# Shaping a minibinder against a DNA polymerase III delta domain protein

A tyrosine stands out on this target, projecting from a helix into a cluster of leucine, isoleucine and arginine side chains on the starting binder. The target is a DNA polymerase III delta N-terminal domain-containing protein from the Microgenomates group, and the binder is 75 residues long. All structures here are modelled, so every effect on binding is a prediction rather than a measurement.

Target sequence: MLYIFHGDDLFHSREAHQNFLDQLKDKEIMRQESKDFNFDKLNLFVNSPSLFQNARVLALYNPFSLTKGQLEKLSSLIKENQYVDTIIWQDRPLRQNEISLFGSAKVQKFPLDKKLFSCLNSLKPRNHRSFAEIYLKVVKQEPFELVFFWFKNRLRQNLSSFSPFPPEKLKLCYLSLIDLDYQIKTGTLVETKENALLNLLFNLMS

Starting binder: MRTFKEILESLPPDPISRQPAIEKFIDEFAAELKNLSLEEIRKMRKGLAEEALNAPSSDIEKIVEKHIKKYGKKK

Co-folded model of the target and the binder:
């Protein structure tokens, strides 16, 4: 059986994919990512003798980063060996022609709300009012863990690339997010997690 | 205790997963340190996160070992 997890919501897609694999931990699982792709290993794994046809699982990460020729080879291999469960995880939304390349599949899409991206993009110096307006709506509509994951990710990206924030201020804010994460996990936070995050981001924007 | 490589391989192999893998490794290591106060663990987490922020993946275990020696001998 073929299963596909894809979309922009990497937080939920990663969680769903990992939970699915955890239910299969008693099976033989081969994992391959596009940068280390080895068709000889794949072919050997799917064609190996087995007492039970559903005892093997193939987990492929970001296969749509492969060349078109490699994708066509992969599609043929999967279609010829449908008794091996194959799980695809892709870090972006797939188009219908990409999904249909592999034939019949159980597909789960993880879209990310455009309002959350607007909130992330409003994080810039001296933009407190506009940011807060969007932020307060987003934390009511989205799970906090998702919102927090994306702010940690945005600050990491800014630290490794161009940012409108001074580098030292950005680093201090990021480290404060790491500390906030621990305070949330241990239940030692004395304010709401939504307010604590807002206050840290306000200080960054000051 | 799992190695950093083992934790990283348990997660999707994308650039976004590296920092969660570092955080998970630090959390599992901190759970092995029975004598540390909550404040010391918070300080260790921040220190490891800061030092690991731009470090190559091959250096992460050495960075953790450095902090183990600093905090793991407290009595």
């Amino acid at each position: 059986m073929l299963y596909i997890f894809h979309g922009d919501d990497l937080f939920h897609s990663r969680e769903a994919h990992q939970n699915f694999l955890d239910q299969l931990k008693d099976k033989e699982i081969m994992r391959q990512e596009s940068k280390d792709f080895n068709f000889d290993k794949l072919n050997l794994f799917v064609n190996s003798p087995s007492l039970f046809q559903n005892a093997r699982v193939l987990a492929l990460y970001n296969p749509f980063s492969l060349t078109k020729g490699q994708l066509e080879k992969l599609s043929s291999l999967i279609k010829e060996n449908q008794y091996v469960d194959t799980i695809i995880w892709q870090d972006r939304p797939l188009r219908q022609n990409e999904i249909s390349l592999f034939g019949s599949a159980k597909v789960q899409k993880f879209p990310l709300d455009k309002k959350l991206f607007s909130c992330l993009n409003s994080l810039k110096p001296r933009n407190h009012r506009s940011f807060a307006e969007i932020y307060l709506k987003v934390v009511k509509q989205e799970p906090f863990e998702l919102v927090f994951f994306w702010f940690k990710n945005r600050l990491r990206q800014n630290l490794s690339s161009f940012s409108p924030f001074p580098p030292e201020k950005l680093k201090l804010c990021y480290l404060s997010l790491i500390d906030l994460d621990y305070q949330i996990k241990t239940g030692t936070l004395v304010e709401t997690k939504e307010n604590a995050l807002l206050n840290l981001l306000f200080n960054l924007m000051s | 205790m799992r190695t950093f490589k083992e934790i990283l391989e348990s997660l999707p192999p994308d650039p976004i997963s590296r920092q969660p893998a570092i955080e998970k490794f630090i959390d599992e290591f901190a759970a092995e340190l029975k004598n540390l106060s909550l404040e010391e663990i918070r300080k260790m987490r921040k220190g490891l996160a800061e030092e690991a922020l731009n470090a190559p993946s091959s250096d992460i275990e050495k960075i953790v070992e450095k902090h183990i020696k600093k905090y793991g001998k407290k009595k």

That tyrosine, target Tyr182, meets the binder's third helix. The second helix faces target Lys152, Arg156 and Tyr174, and the loop before it rests on target Arg14 and Tyr61. Every edit is made in the binder.

## 1. I16S

Binder Ile16, in the second helix, lies against target Leu10, Phe149 and Asn153. With serine in its place, predicted binding is far weaker, and the starting design remains the running best. The model cannot place the mutant reliably, probably because a small polar side chain offers too little nonpolar surface here.

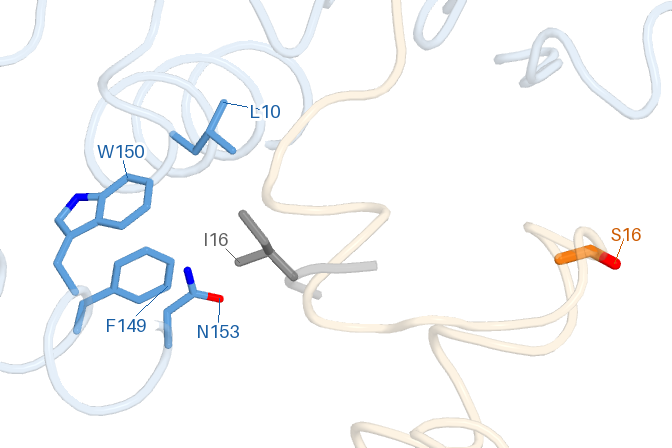
I16S laid onto the earlier pose, with the old side chain gray, the new one orange, and target Leu10, Phe149 and Asn153 blue. The close-ups each come from a single predicted structure, whose polar contacts are dashed; a bond that most other predictions lack is treated as absent in the text.

## 2. Q19L and P20Q

In the second helix, binder Gln19 touches target Arg156 and hydrogen-bonds to Tyr174, while binder Pro20 only grazes target Arg14, Phe149 and Arg156. They become leucine and glutamine, respectively. The modelled interface improves greatly, and both edits enter the running best.

Leu19 nestles against target Arg156, Leu159 and Tyr174. Gln20 hydrogen-bonds to target Arg14 and leans on Arg156. Elsewhere, binder Ile16 shifts from target Leu10 to Arg156 and Gln157, binder Glu23 gains a hydrogen bond to target Tyr174, and binder Glu50 loses its salt bridge to target Lys171. Leucine plausibly suits the nonpolar patch while glutamine supplies hydrogen bonding that proline cannot, but the credit belongs to the pair.

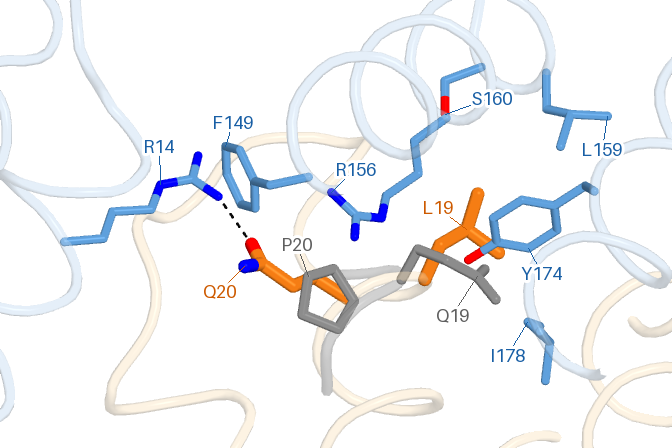
Q19L and P20Q with target Arg14, Arg156, Leu159 and Tyr174.

## 3. E23I

Binder Glu23, in the second helix, forms salt bridges with target Lys152 and Arg156, hydrogen-bonds to Tyr174 and touches Ile178. The isoleucine mutant underperforms by a wide margin in silico and is dropped. No dependable complex emerges, likely because a hydrocarbon can neither balance the positive charges nor accept the hydrogen bond.

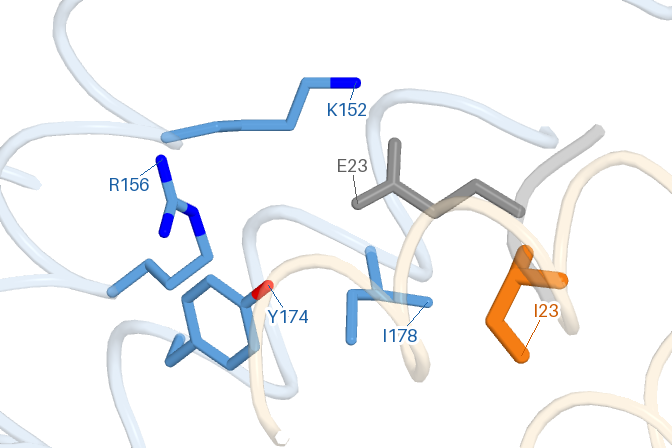
E23I with target Lys152, Arg156, Tyr174 and Ile178.

## 4. R42N

From the third helix, binder Arg42 makes a salt bridge to target Asp179 and lies along Tyr182 and Gln183. Asparagine makes the design much less likely to bind, by the model, so arginine stays. The mutant's placement is uncertain; a short, neutral side chain presumably sacrifices both reach and charge pairing.

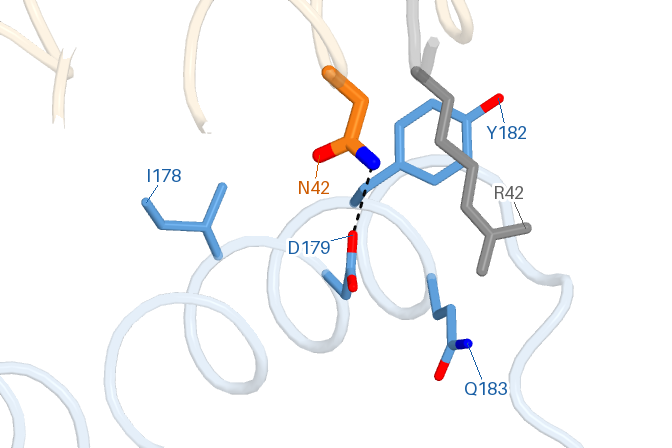
R42N with target Asp179, Tyr182 and Gln183.

## 5. Q20P and E50D

Binder Gln20, which contacts target Arg14 and Arg156, reverts to proline. Binder Glu50, resting on target Leu175 from the third helix, shortens to aspartate. This mutant is predicted to bind far more weakly, and neither edit is kept. It has no convincing docked arrangement. Losing the hydrogen bond to Arg14 is a plausible cause, though the shorter acid may contribute.

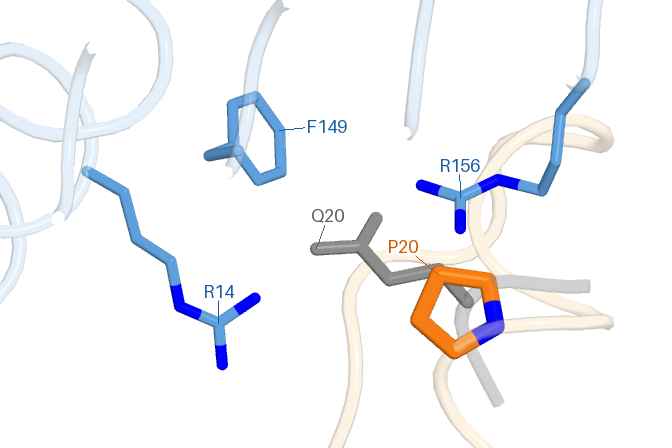
Q20P with target Arg14, Phe149 and Arg156.

## 6. L19A

Alanine replaces binder Leu19, which sits against target Arg156, Leu159 and Tyr174. The modelled interface deteriorates sharply, and leucine is retained. No reliable contacts can be read, but a methyl group probably leaves this patch unfilled. The result argues for side-chain bulk here without establishing leucine's share of the earlier gain.

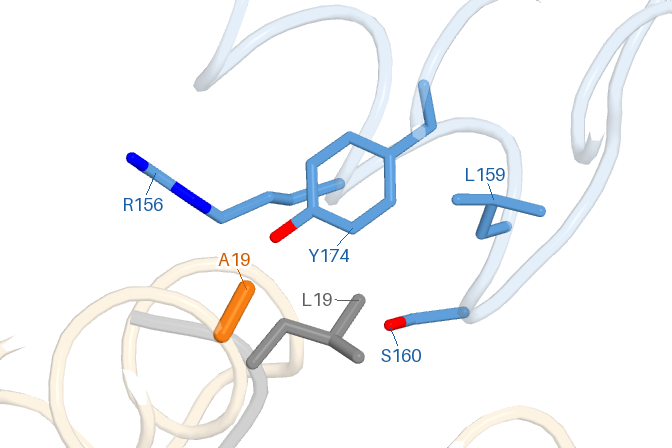
L19A laid onto the earlier pose, with target Arg156, Leu159 and Tyr174.

## 7. I16W

Binder Ile16, now touching target Arg156 and Gln157, grows into tryptophan. Predicted binding is essentially unchanged, and the running best keeps isoleucine.

Trp16 preserves those contacts and adds a hydrogen bond to target Asn153. Meanwhile binder Pro13 loses contact with target Tyr61, and binder Asp14 approaches the like charge of target Asp91. Gains and costs may cancel, so a new hydrogen bond is best judged alongside the rest of the interface.

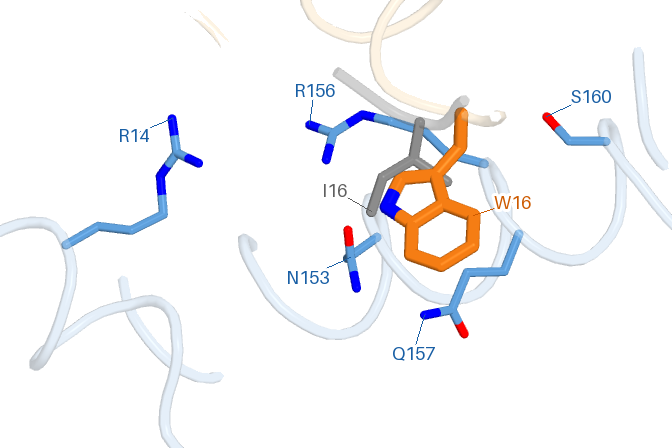
I16W with target Asn153, Arg156 and Gln157.

## 8. R2Y

Binder Arg2, in the N-terminal loop, has no lasting contact with the target. Changing it to tyrosine leaves the design far less likely to bind, by the model, and the edit is discarded. The mutant finds no well-defined position, and the contacts do not explain why.

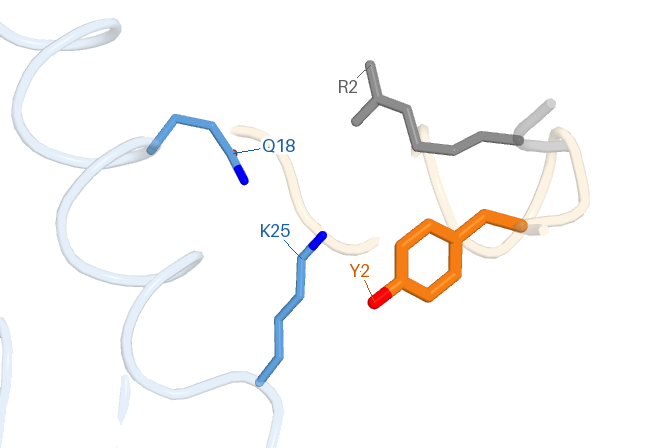
R2Y with target Gln18 and Lys25.

## 9. R45F

Binder Arg45, in the third helix, hydrogen-bonds to the backbone of target Ile178, forms a salt bridge with Asp181 and lies against Tyr182. With phenylalanine, predicted binding is much weaker, so the running best stands. The model settles on no clear complex. A phenyl ring could in principle meet the tyrosine, but it cannot supply the polar interactions, which probably matter here.

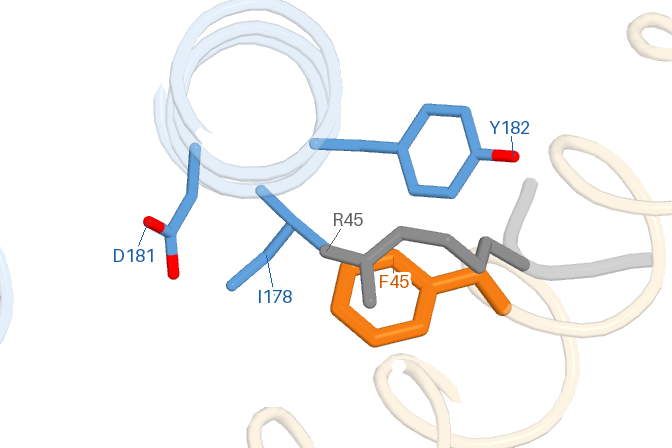
R45F with target Ile178, Asp181 and Tyr182.

## 10. E9Q and Q20E

Binder Glu9, in the first helix, only brushes target Arg31 and becomes glutamine. Binder Gln20, hydrogen-bonded to target Arg14 and touching Arg156, becomes glutamate. The pair underperforms severely in silico and is set aside.

No trustworthy bound structure results. An acid beside arginines looks attractive, so the contacts offer no simple explanation. Stripping water from glutamate may cost more than pairing repays, or E9Q may be responsible.

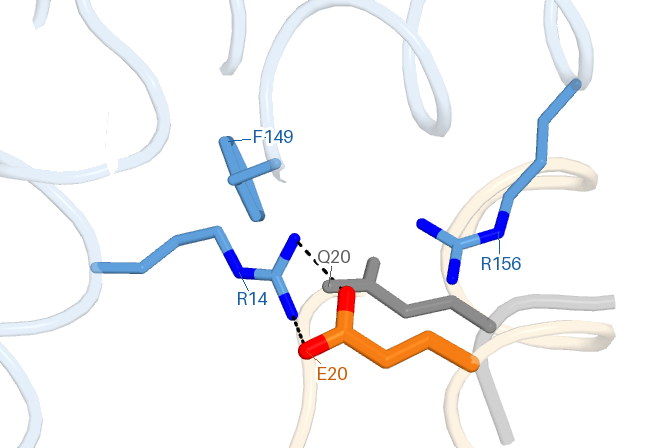
Q20E with target Arg14, Phe149 and Arg156.

## 11. R45E

Glutamate reverses the charge of binder Arg45, the partner of target Ile178, Asp181 and Tyr182. The mutant is predicted to bind much more weakly and is not carried forward. Its docking is unresolved. A carboxylate would likely repel Asp181, and it cannot donate a hydrogen bond to a backbone carbonyl.

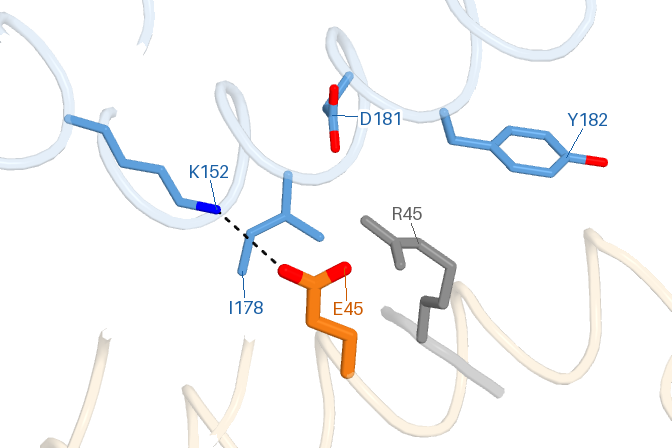
R45E with target Ile178, Asp181 and Tyr182.

## 12. I16E

Binder Ile16, next to target Arg156 and Gln157, becomes glutamate. The modelled interface deteriorates greatly, and isoleucine stays. Despite the nearby arginine, no credible complex forms in the model. Together with the serine and tryptophan mutants, this suggests that the position needs substantial nonpolar surface.

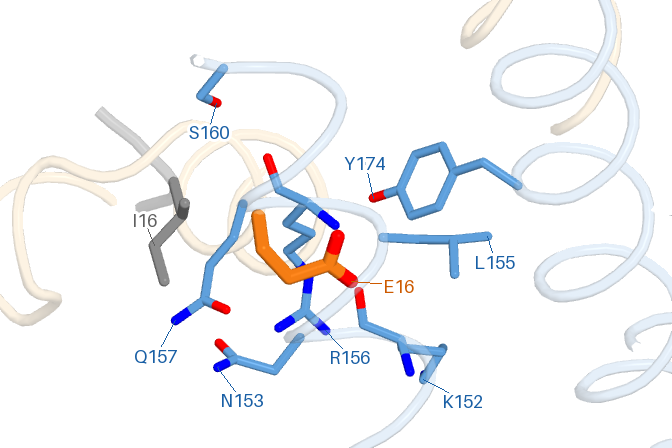
I16E laid onto the earlier pose, with target Asn153, Arg156 and Gln157.

## 13. K46L

In the running best, binder Lys46 of the third helix touches target Asp179 and forms a salt bridge with it. The leucine mutant outperforms that design in silico and becomes the running best.

Leu46 still rests against Asp179, without the charge pairing. Binder Glu23 and Ala49 lose contact with target Ile178, as does binder Arg42 with target Gln183, so the contacts do not account for the gain. Leucine may stabilize the helix, and the lysine's charge may be dispensable because Arg42 already pairs with Asp179.

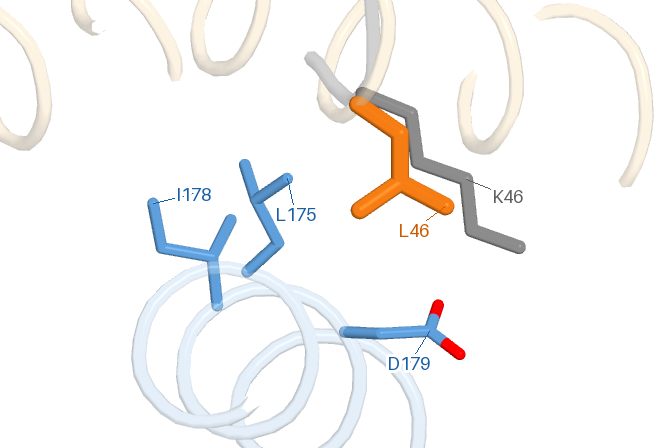
K46L with target Leu175, Ile178 and Asp179.

## 14. P15Y

Binder Pro15 begins the second helix, in glancing contact with target Lys35 and Ser160. Tyrosine here makes predicted binding far weaker, and proline is kept. The mutant cannot be positioned with confidence. Such faint contacts explain little; proline may shape the start of the helix, or tyrosine may be too bulky.

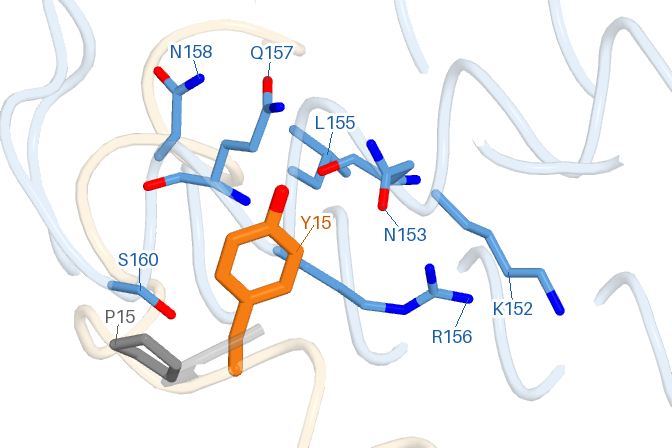
P15Y laid onto the earlier pose, with target Arg156, Gln157 and Ser160.

## 15. P15Y and I16V

Tyrosine again replaces binder Pro15, near target Lys35 and Ser160, while binder Ile16, against target Arg156 and Gln157, shrinks to valine. The mutant is much less likely to bind, by the model, and both edits are dropped. Its bound arrangement is undetermined. P15Y alone produces a large loss, and a smaller neighbour does not rescue it; valine's own effect is unknown.

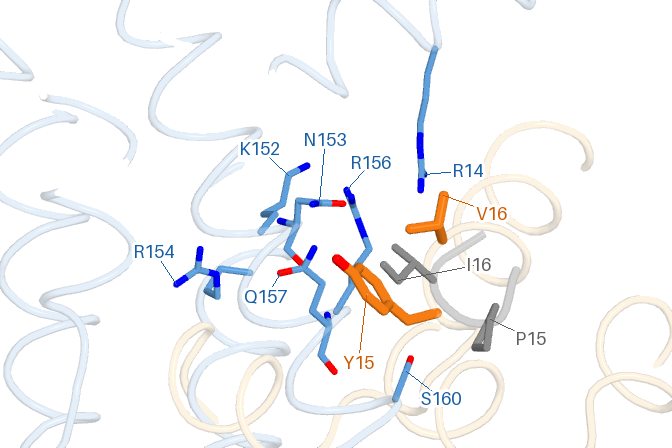
P15Y and I16V laid onto the earlier pose, with target Arg156, Gln157 and Ser160.

## 16. P15Y and R45L

Binder Pro15, skimming target Lys35 and Ser160, becomes tyrosine, and binder Arg45, engaged with target Ile178, Asp181 and Tyr182, becomes leucine. The combination underperforms heavily in silico, leaving the running best unchanged. The model gives no dependable placement. Leucine cannot make arginine's polar contacts, but its cost cannot be separated from that of P15Y.

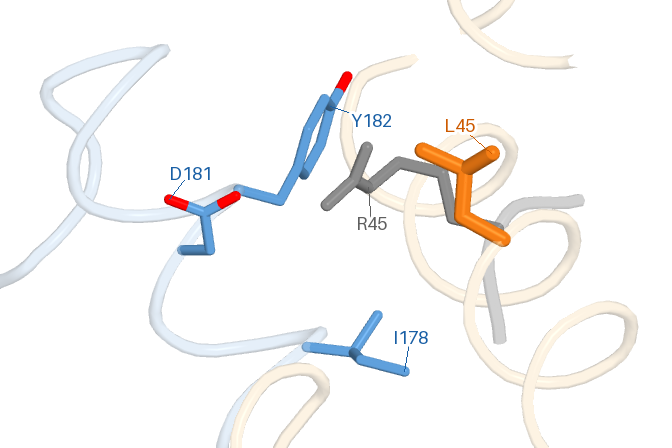
R45L laid onto the earlier pose, with target Ile178, Asp181 and Tyr182.

## The best design

The overall best carries Q19L, P20Q and K46L. It is predicted to bind far more tightly than the start, and its interface is modelled with confidence.

Final binder: MRTFKEILESLPPDPISRLQAIEKFIDEFAAELKNLSLEEIRKMRLGLAEEALNAPSSDIEKIVEKHIKKYGKKK

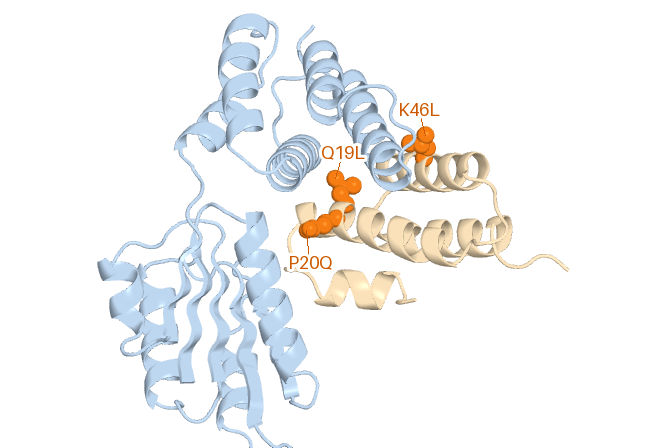
The whole final complex, with the target pale blue, the binder pale orange and the side chains changed by Q19L, P20Q and K46L as orange spheres.

## What this target wants

In the binder's second helix, the predictions favor a sizeable hydrophobic residue at 16, either isoleucine or tryptophan, and leucine at 19 against target Leu159 and Tyr174. Beside them they favor Gln20, which hydrogen-bonds to target Arg14 but is tested only in paired edits, and Glu23, which pairs with target Lys152 and Arg156.

In the third helix, they favor arginines at 42 and 45, which lie against target Tyr182 while pairing with Asp179 and Asp181, respectively. At binder position 46, leucine is preferred to lysine.

The predictions argue against small polar or acidic residues at 16, shrinking Leu19, and removing the charges at 23, 42 or 45. They also disfavor tyrosine in place of binder Arg2 or Pro15, even though those residues make little or no contact with the target.